Interviewer: The target is a lipoprotein from Pseudomonadota, possibly a single domain of it.

Target sequence: MKKIALSLGLSLTALTGCSSMPQTDHIKANHSSAVTVEFVGQGNYSVQPQQGTVSLYAVESRMADVPATLIQQKKVQVSQVPFRVELSLPTDHLKLIRPPVRSDAEVTYYVTWESDMKNLSGKDAIVIDYDRKFPRVTLNGNTQQIYLRETK

Starting binder: QFLLKDPDGKTPYAIDGGKMTLRRLRRVSKRFIKGAKFQTTDRLISLFRYFVKENGLPDSALELLEEARASDSVAERKAFLEKVLEVIQ

Here is the predicted structure of the unmutated complex.
């Protein structure tokens, strides 16, 4: 699954709905200062043009049932699936996490997609498919893949 | 972990589906079902489905969750989730 996701990240035509900014190759370091996320569905398809918000959240890995901390978010316009988004991380983003974490704490990161479409039960609405894979990402410099499904 | 929006709609909570007990599931349900909007109901359906599968609970619970997912009504989705809680106790 994850290896197939990395292969799909090489499909440049699927990413034309995002900005044509060529910066992903600069962020291949352990504990990268940015994360690139590819949102994939069943094959390639168009959706009703829509604006939505991609957000990166963090929580200390040992915590359960706590508020997730917003680390970064970005509004994007999409008209197709798959689409790709890059989120820059704030300097010292671990200091944002509440309750406060030690510098050596293990942190888990999650991504959300929230469309601005008013009718999220319609056939053009897309949501993250929690049944297929939790939307966890690793800040390792590699493109992370998140699965989408239509709501119906 | 499942990111569920608080009834206030601002901050998602990270709900760990691992080591979930029925007591915890009921507590999560009490907190998140009443105020849920459509997307939170979708994530709750996934959480319930994960719980049912992890605990080997009857297919009748999964059937209710399939009905919930097929509904485009938030109120119907919530009703199906409550029915699952009745079936699995």
């Amino acid at each position: 699954m994850k290896k197939i996701a990395l292969s799909l990240g090489l499909s440049l035509t699927a990413l034309t709905g995002c900005s044509s900014m060529p910066q992903t190759d600069h962020i291949k370091a352990n504990h990268s200062s940015a994360v690139t996320v590819e949102f994939v569905g069943q094959g390639n398809y168009s959706v009703q043009p829509q604006q939505g918000t991609v957000s990166l959240y963090a929580v200390e890995s040992r915590m359960a049932d706590v508020p997730a901390t917003l680390i970064q978010q970005k509004k994007v316009q999409v008209s197709q699936v798959p689409f790709r988004v890059e989120l820059s991380l704030p300097t010292d983003h671990l200091k944002l996490i509440r309750p406060p974490v030690r510098s050596d704490a293990e942190v888990t990161y999650y991504v959300t997609w929230e469309s601005d479409m008013k009718n999220l039960s319609g056939k053009d609405a897309i949501v993250i498919d929690y049944d297929r894979k939790f939307p966890r990402v690793t800040l390792n410099g590699n493109t992370q893949q998140i699965y989408l499904r239509e709501t119906k | 972990q499942f990111l569920l929006k608080d009834p206030d709609g601002k901050t998602p909570y990270a709900i760990d589906g691992g080591k979930m007990t029925l007591r915890r599931l009921r507590r999560v349900s009490k907190r998140f079902i009443k105020g849920a909007k459509f997307q939170t109901t979708d994530r709750l359906i996934s959480l319930f489905r994960y719980f049912v599968k992890e605990n080997g609970l009857p297919d009748s619970a999964l059937e209710l969750l399939e009905e919930a997912r097929a509904s485009d009504s938030v109120a119907e989705r919530k009703a199906f989730l409550e029915k699952v809680l009745e079936v699995i106790q």

Designer: All structures and outcomes here come from comparing computed models, not from measurements.

Interviewer: The first trial puts L3F, R24Y and R27E into the binder. What happens?

Designer: Computed binding drops sharply, so the starting design remains the baseline. Binder L3 only grazes the target, whereas F3 packs against target V59 and Y110, and the binder shifts. Binder Y24 touches target D65 but lacks arginine's salt bridge to it, and position 27 has no stable contact either way. The added bulk or the lost charge pair could be responsible.

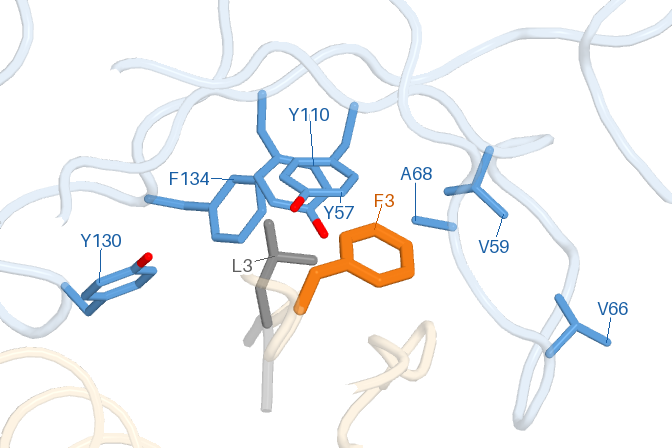
L3F, with the old side chain in gray, the new one in orange, and target residues including V59 and Y110 in blue. Here and below, any dashes link polar atoms that lie close in one sampled model; the text follows the consensus of the predictions, so the two can differ.

Interviewer: What about F2L?

Designer: It is predicted to be tolerated, and the baseline stays. Leucine lies against target Y130 and F134 as phenylalanine does, suggesting that this hydrophobic contact doesn't require a ring.

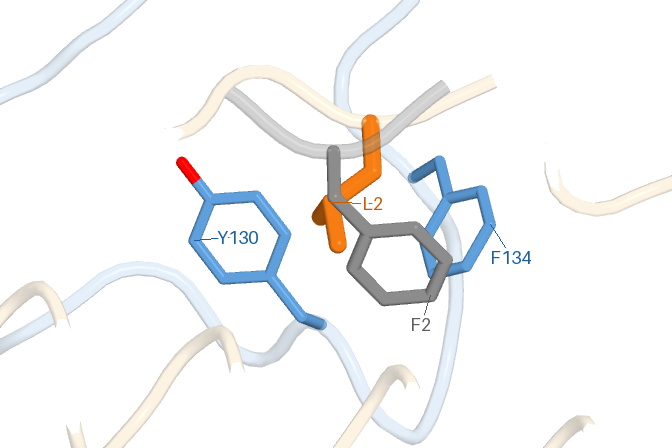
F2L beside target Y130 and F134.

Interviewer: And A14G with D72T?

Designer: That pair comes out far behind in the prediction. The binder adopts a different pose, losing the backbone hydrogen bonds from its position 14 to target D65 and V66, and the contact from its position 72 to target K152. Flexible glycine may destabilize the strand pairing, though this trial doesn't isolate it.

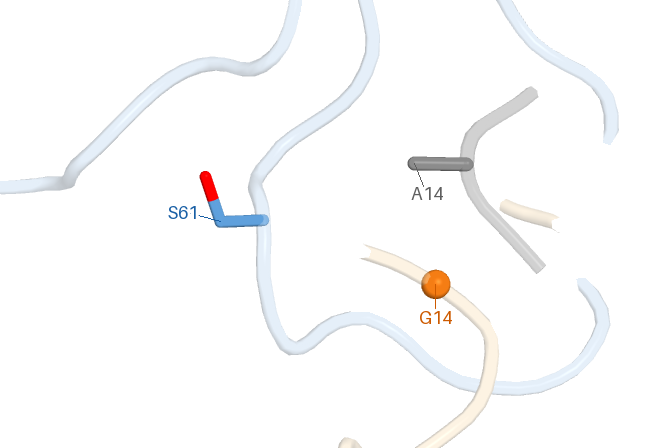
A14G near target S61, with the old binder superimposed on the new pose.

Interviewer: How do Q39N and D42Q fare?

Designer: They underperform badly in silico. In the baseline's second helix, Q39 skims target W113, E114 and L120, while D42 forms a salt bridge with target R149. The mutant can't be placed reliably, so its contacts are unknown. Removing the charge that pairs with R149 is a plausible cause.

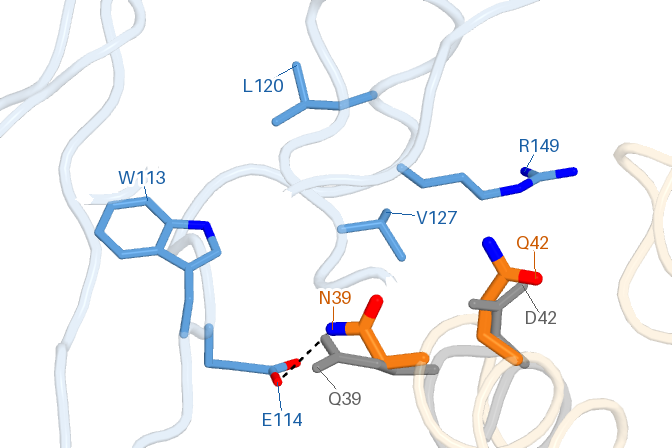
Q39N and D42Q with target W113, E114, L120, V127 and R149.

Interviewer: What does L3W do alone?

Designer: It is predicted to impair binding severely. Where leucine makes only glancing contact, tryptophan presses against target Y110 and F134. The pose shifts, separating binder I15 from target D65 and binder F38 from target L120 and S121. Together with the trial containing L3F, this suggests that a large ring fits poorly at this point in the first strand.

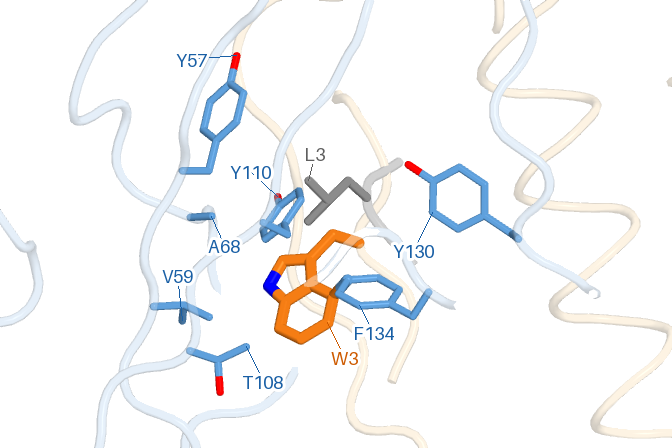
L3W among target residues including Y57, Y110 and F134.

Interviewer: And F38A, in the second helix?

Designer: Computed binding hardly moves, and the baseline stands. Alanine gives up phenylalanine's contacts with target L120, S121 and T151, so those appear to contribute little.

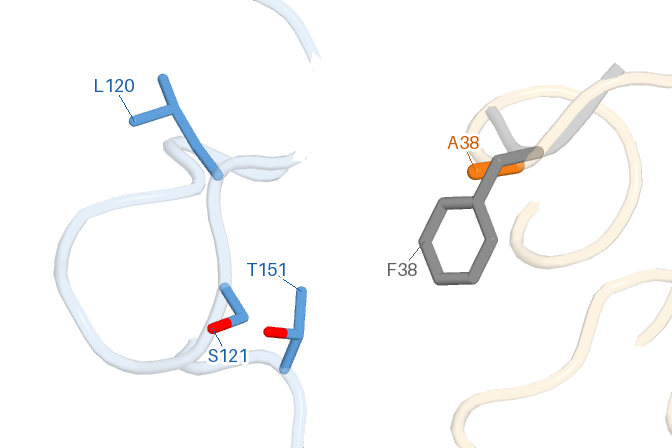
F38A with target L120, S121 and T151.

Interviewer: What about Q1M, at the binder's N terminus?

Designer: Computed binding goes up, and this becomes the baseline. Methionine keeps glutamine's contact with target Y110 and also reaches target A64, while binder L3 gains a backbone hydrogen bond to target Y130. A flexible, nonpolar side chain probably suits that ring and methyl group better than an amide does.

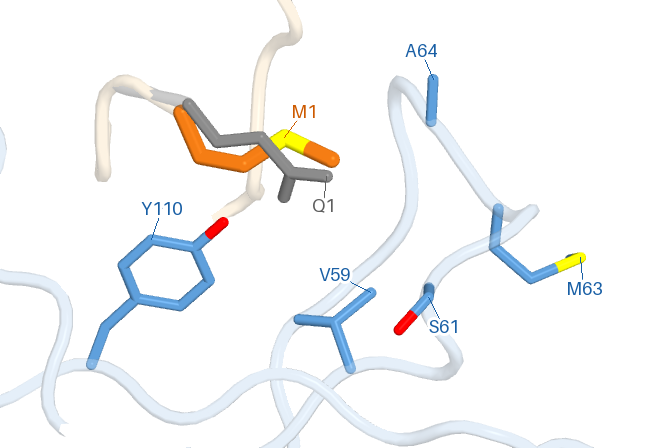
Q1M with target V59, S61, M63, A64 and Y110.

Interviewer: On that baseline, what comes of P12M, I15K and F38S?

Designer: They are predicted to be very damaging. The binder docks differently: its residue 12 leaves target Y57 and the backbone of A68 for R62 and A64. Binder residue 15 trades packing on target D65 for a backbone hydrogen bond to it and contacts with M63 and V66, and binder S38 merely brushes target E114. Since removing the ring at 38 is tolerated, I suspect the two strand mutations.

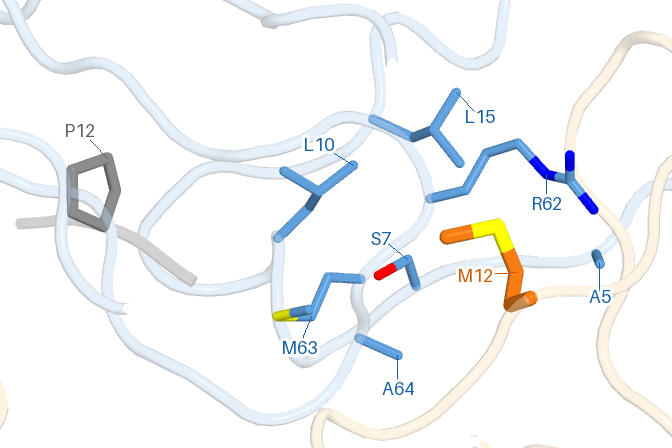
P12M near target R62, M63 and A64, with the old binder overlaid on the new pose.

Interviewer: How about Y13D with D72T?

Designer: Computed binding falls steeply. Binder Y13 rests on target V66 and P67, and D72 on target S121, but neither replacement holds a contact. The binder slips, and its D16 loses a backbone hydrogen bond to target D65. Aspartate is probably a poor match for the nonpolar valine and proline, although D72T may share the blame.

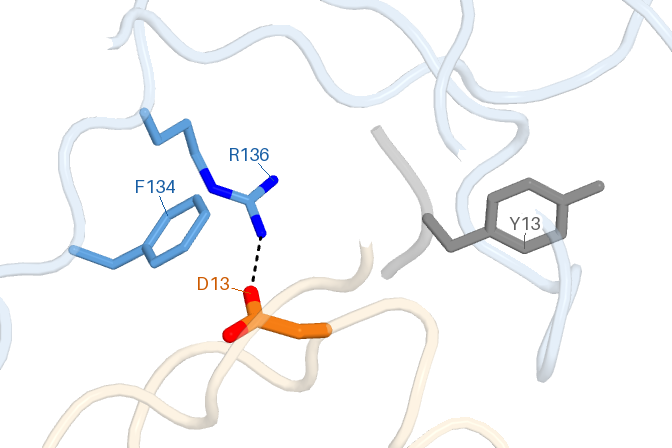
Y13D with target F134 and R136, the old binder laid over the new pose.

Interviewer: What does Y50R do?

Designer: It comes out level in the prediction and isn't kept. Arginine lies against target F134 as tyrosine does, so this helix position doesn't seem to need an aromatic residue.

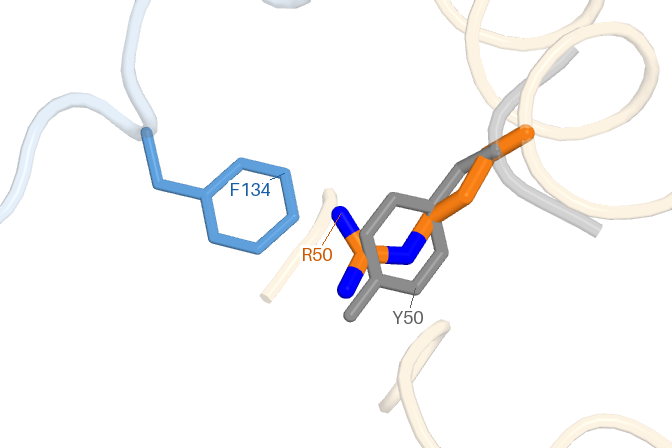
Y50R beside target F134.

Interviewer: And D16Y, F38T and D42R together?

Designer: They underperform heavily in silico, leaving no trustworthy pose to inspect. In the baseline, binder D16 contacts target A64 and D65, F38 contacts target L120, S121 and T151, and D42 pairs with target R149. Arginine at 42 would likely repel R149, but the other mutations could matter too.

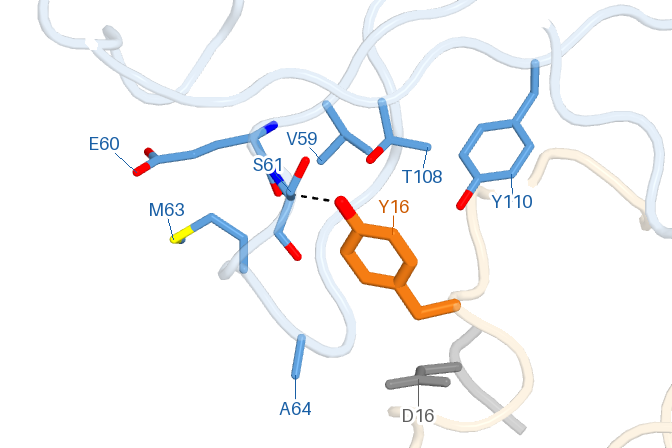
D16Y with target residues including V59, M63, A64 and Y110.

Interviewer: What happens with D42E alone?

Designer: It comes out behind in the prediction. Glutamate preserves the salt bridge with target R149 and adds packing against it and V127. Elsewhere, however, binder L3 and D16 lose their backbone hydrogen bonds to target Y130 and D65. The longer side chain may nudge the interface out of alignment, so reach seems to matter as well as charge.

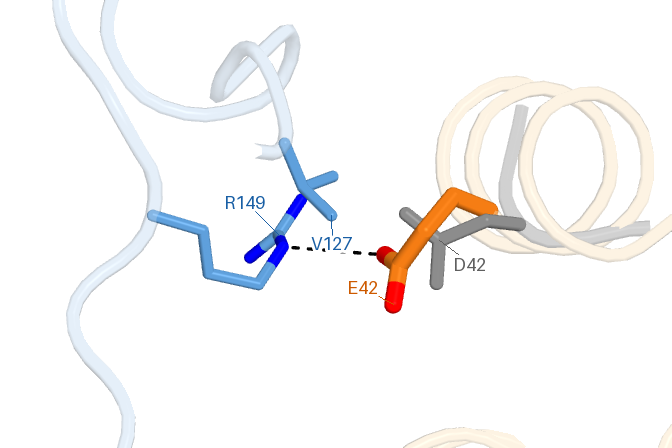
D42E with target V127 and R149.

Interviewer: What about P12E and Y13W, in the second strand?

Designer: They are predicted to improve binding, and both join the baseline. Binder E12 keeps proline's contact with target Y57 and its backbone hydrogen bond to A68. Binder W13 covers target V66 and P67, like tyrosine, and extends to D65. The broader ring may help, as may removing proline from a strand, but their effects can't be separated. Meanwhile, binder F38 loses touch with target L120 and T151.

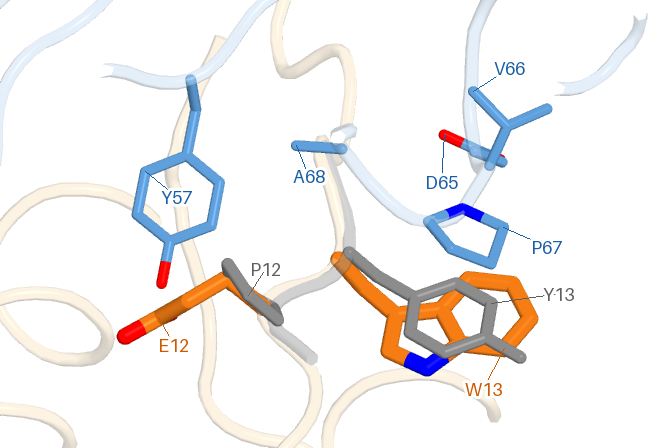
P12E and Y13W with target Y57, D65, V66, P67 and A68.

Interviewer: How do K5R, R24Y and F38Y compare with that?

Designer: Computed binding is essentially unchanged, so the baseline holds. Binder R5 retains lysine's salt bridge to target E114. Binder Y24 replaces the salt bridge to target D65 with a hydrogen bond and packing, and Y38 settles against target A125, which phenylalanine only skims. The charge at 24 therefore looks dispensable in this combination.

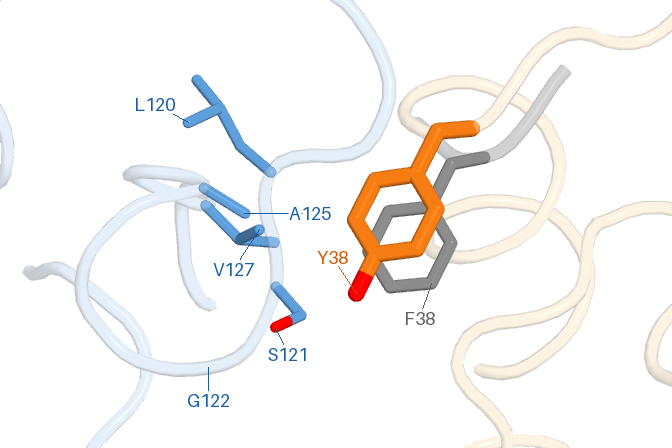
F38Y with target L120, S121, G122, A125 and V127.

Interviewer: And L3V, A14V and F38Y?

Designer: That set is predicted to impair binding. Binder L3 by now sits against target Y57, Y110 and T112, whereas V3 contacts Y110, Y130 and F134. Binder V14 keeps its backbone bonds and adds target V59 and A68, and Y38 meets target A125 and V127. But binder M1 leaves target A64 and Y110, and F2 leaves target Y130. Rearrangement around the first strand may outweigh the added packing.

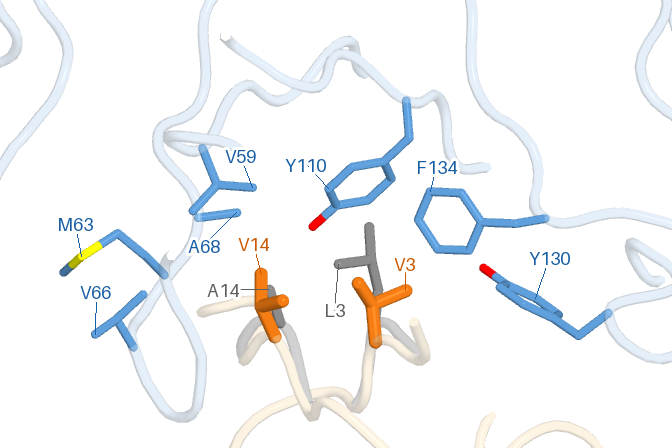
L3V and A14V with target residues including V59, A68, Y110, Y130 and F134.

Interviewer: What comes of G17P, F38Y and R43Y?

Designer: They outperform the baseline in silico, and all are carried forward. Binder R43 packs against target Y130 alone, while Y43 also covers V127 and I128 and hydrogen-bonds to the I128 backbone. Binder Y38 makes fuller contact than phenylalanine, with target S121, A125 and V127. Binder P17 just grazes target F134, where glycine has no lasting contact, and might stiffen its loop. Y43 is an attractive explanation, but no trial isolates it.

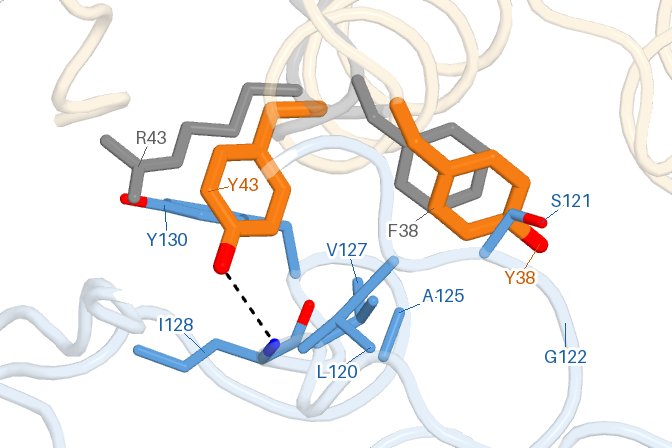
F38Y and R43Y with target residues including S121, A125, V127, I128 and Y130.

Interviewer: What does E12R do?

Designer: It is predicted to be tolerated, with no real gain, so glutamate stays. Arginine keeps the contacts with target Y57 and T112 and the backbone bond to A68, and adds a salt bridge to target E114. Opposite charges faring alike suggests that backbone pairing and packing matter more here.

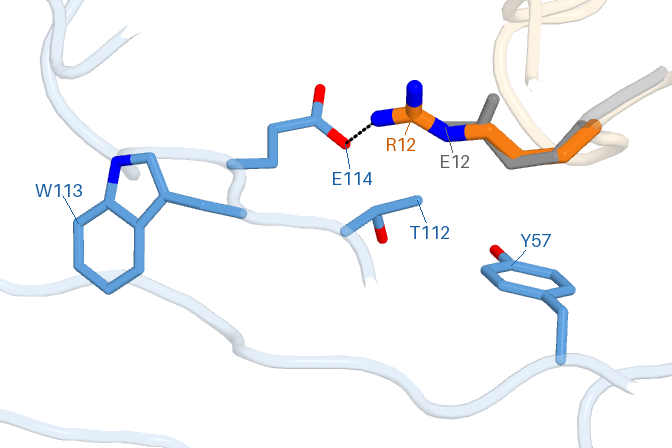
E12R with target Y57, T112, W113 and E114.

Interviewer: And A14L?

Designer: It performs on a par with the baseline in silico, and alanine stays. Leucine retains the backbone bonds to target D65 and V66 and the contact with V59, and reaches Y110. Binder E12 loses target T112, though, and I15 loses target D65. There seems to be room for a larger side chain, but little reward.

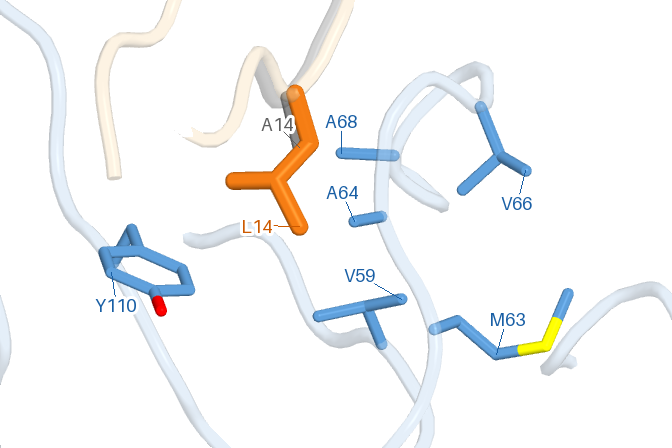
A14L with target V59, M63, A64, V66, A68 and Y110.

Interviewer: Which design is best overall?

Designer: The one carrying Q1M, P12E, Y13W, G17P, F38Y and R43Y. It comes out far ahead of the start in the prediction, with a confidently modelled interface.

Final binder: MFLLKDPDGKTEWAIDPGKMTLRRLRRVSKRFIKGAKYQTTDYLISLFRYFVKENGLPDSALELLEEARASDSVAERKAFLEKVLEVIQ

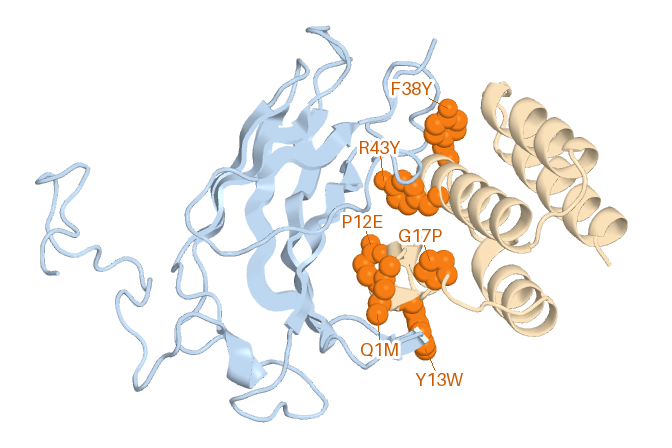
The final complex, with the target in pale blue, the binder in pale orange and side chains that differ from the start as orange spheres.

Interviewer: So what does this target want from a binder?

Designer: The predictions favor a strand whose backbone, at binder positions 12 and 14, pairs with target D65, V66 and A68. Between them, position 13 does well with a broad aromatic ring over target V66 and P67. Position 12 accepts either charge, and 14 accepts alanine or leucine.

At the binder's N terminus they favor hydrophobic side chains: methionine at 1 against target A64 and Y110, phenylalanine or leucine at 2 against target Y130 and F134, and leucine at 3. On the second helix they favor aspartate at 42 for target R149 and, as part of a combination, tyrosines at 38 and 43 along the target stretch from S121 to Y130. Binder K5 pairs with target E114, and binder R49 and R69 with target D131, though no trial removes those charges.

The clearest things to avoid are tryptophan at binder position 3 and a longer acid at 42. Phenylalanine or valine at 3, aspartate at 13, glycine at 14 and loss of the negative charge at 42 are also suspect, on evidence from combined mutations. Above all, the predictions favor keeping the strands and helix seated together, since every trial that moves the binder lowers computed binding sharply, even when new contacts form.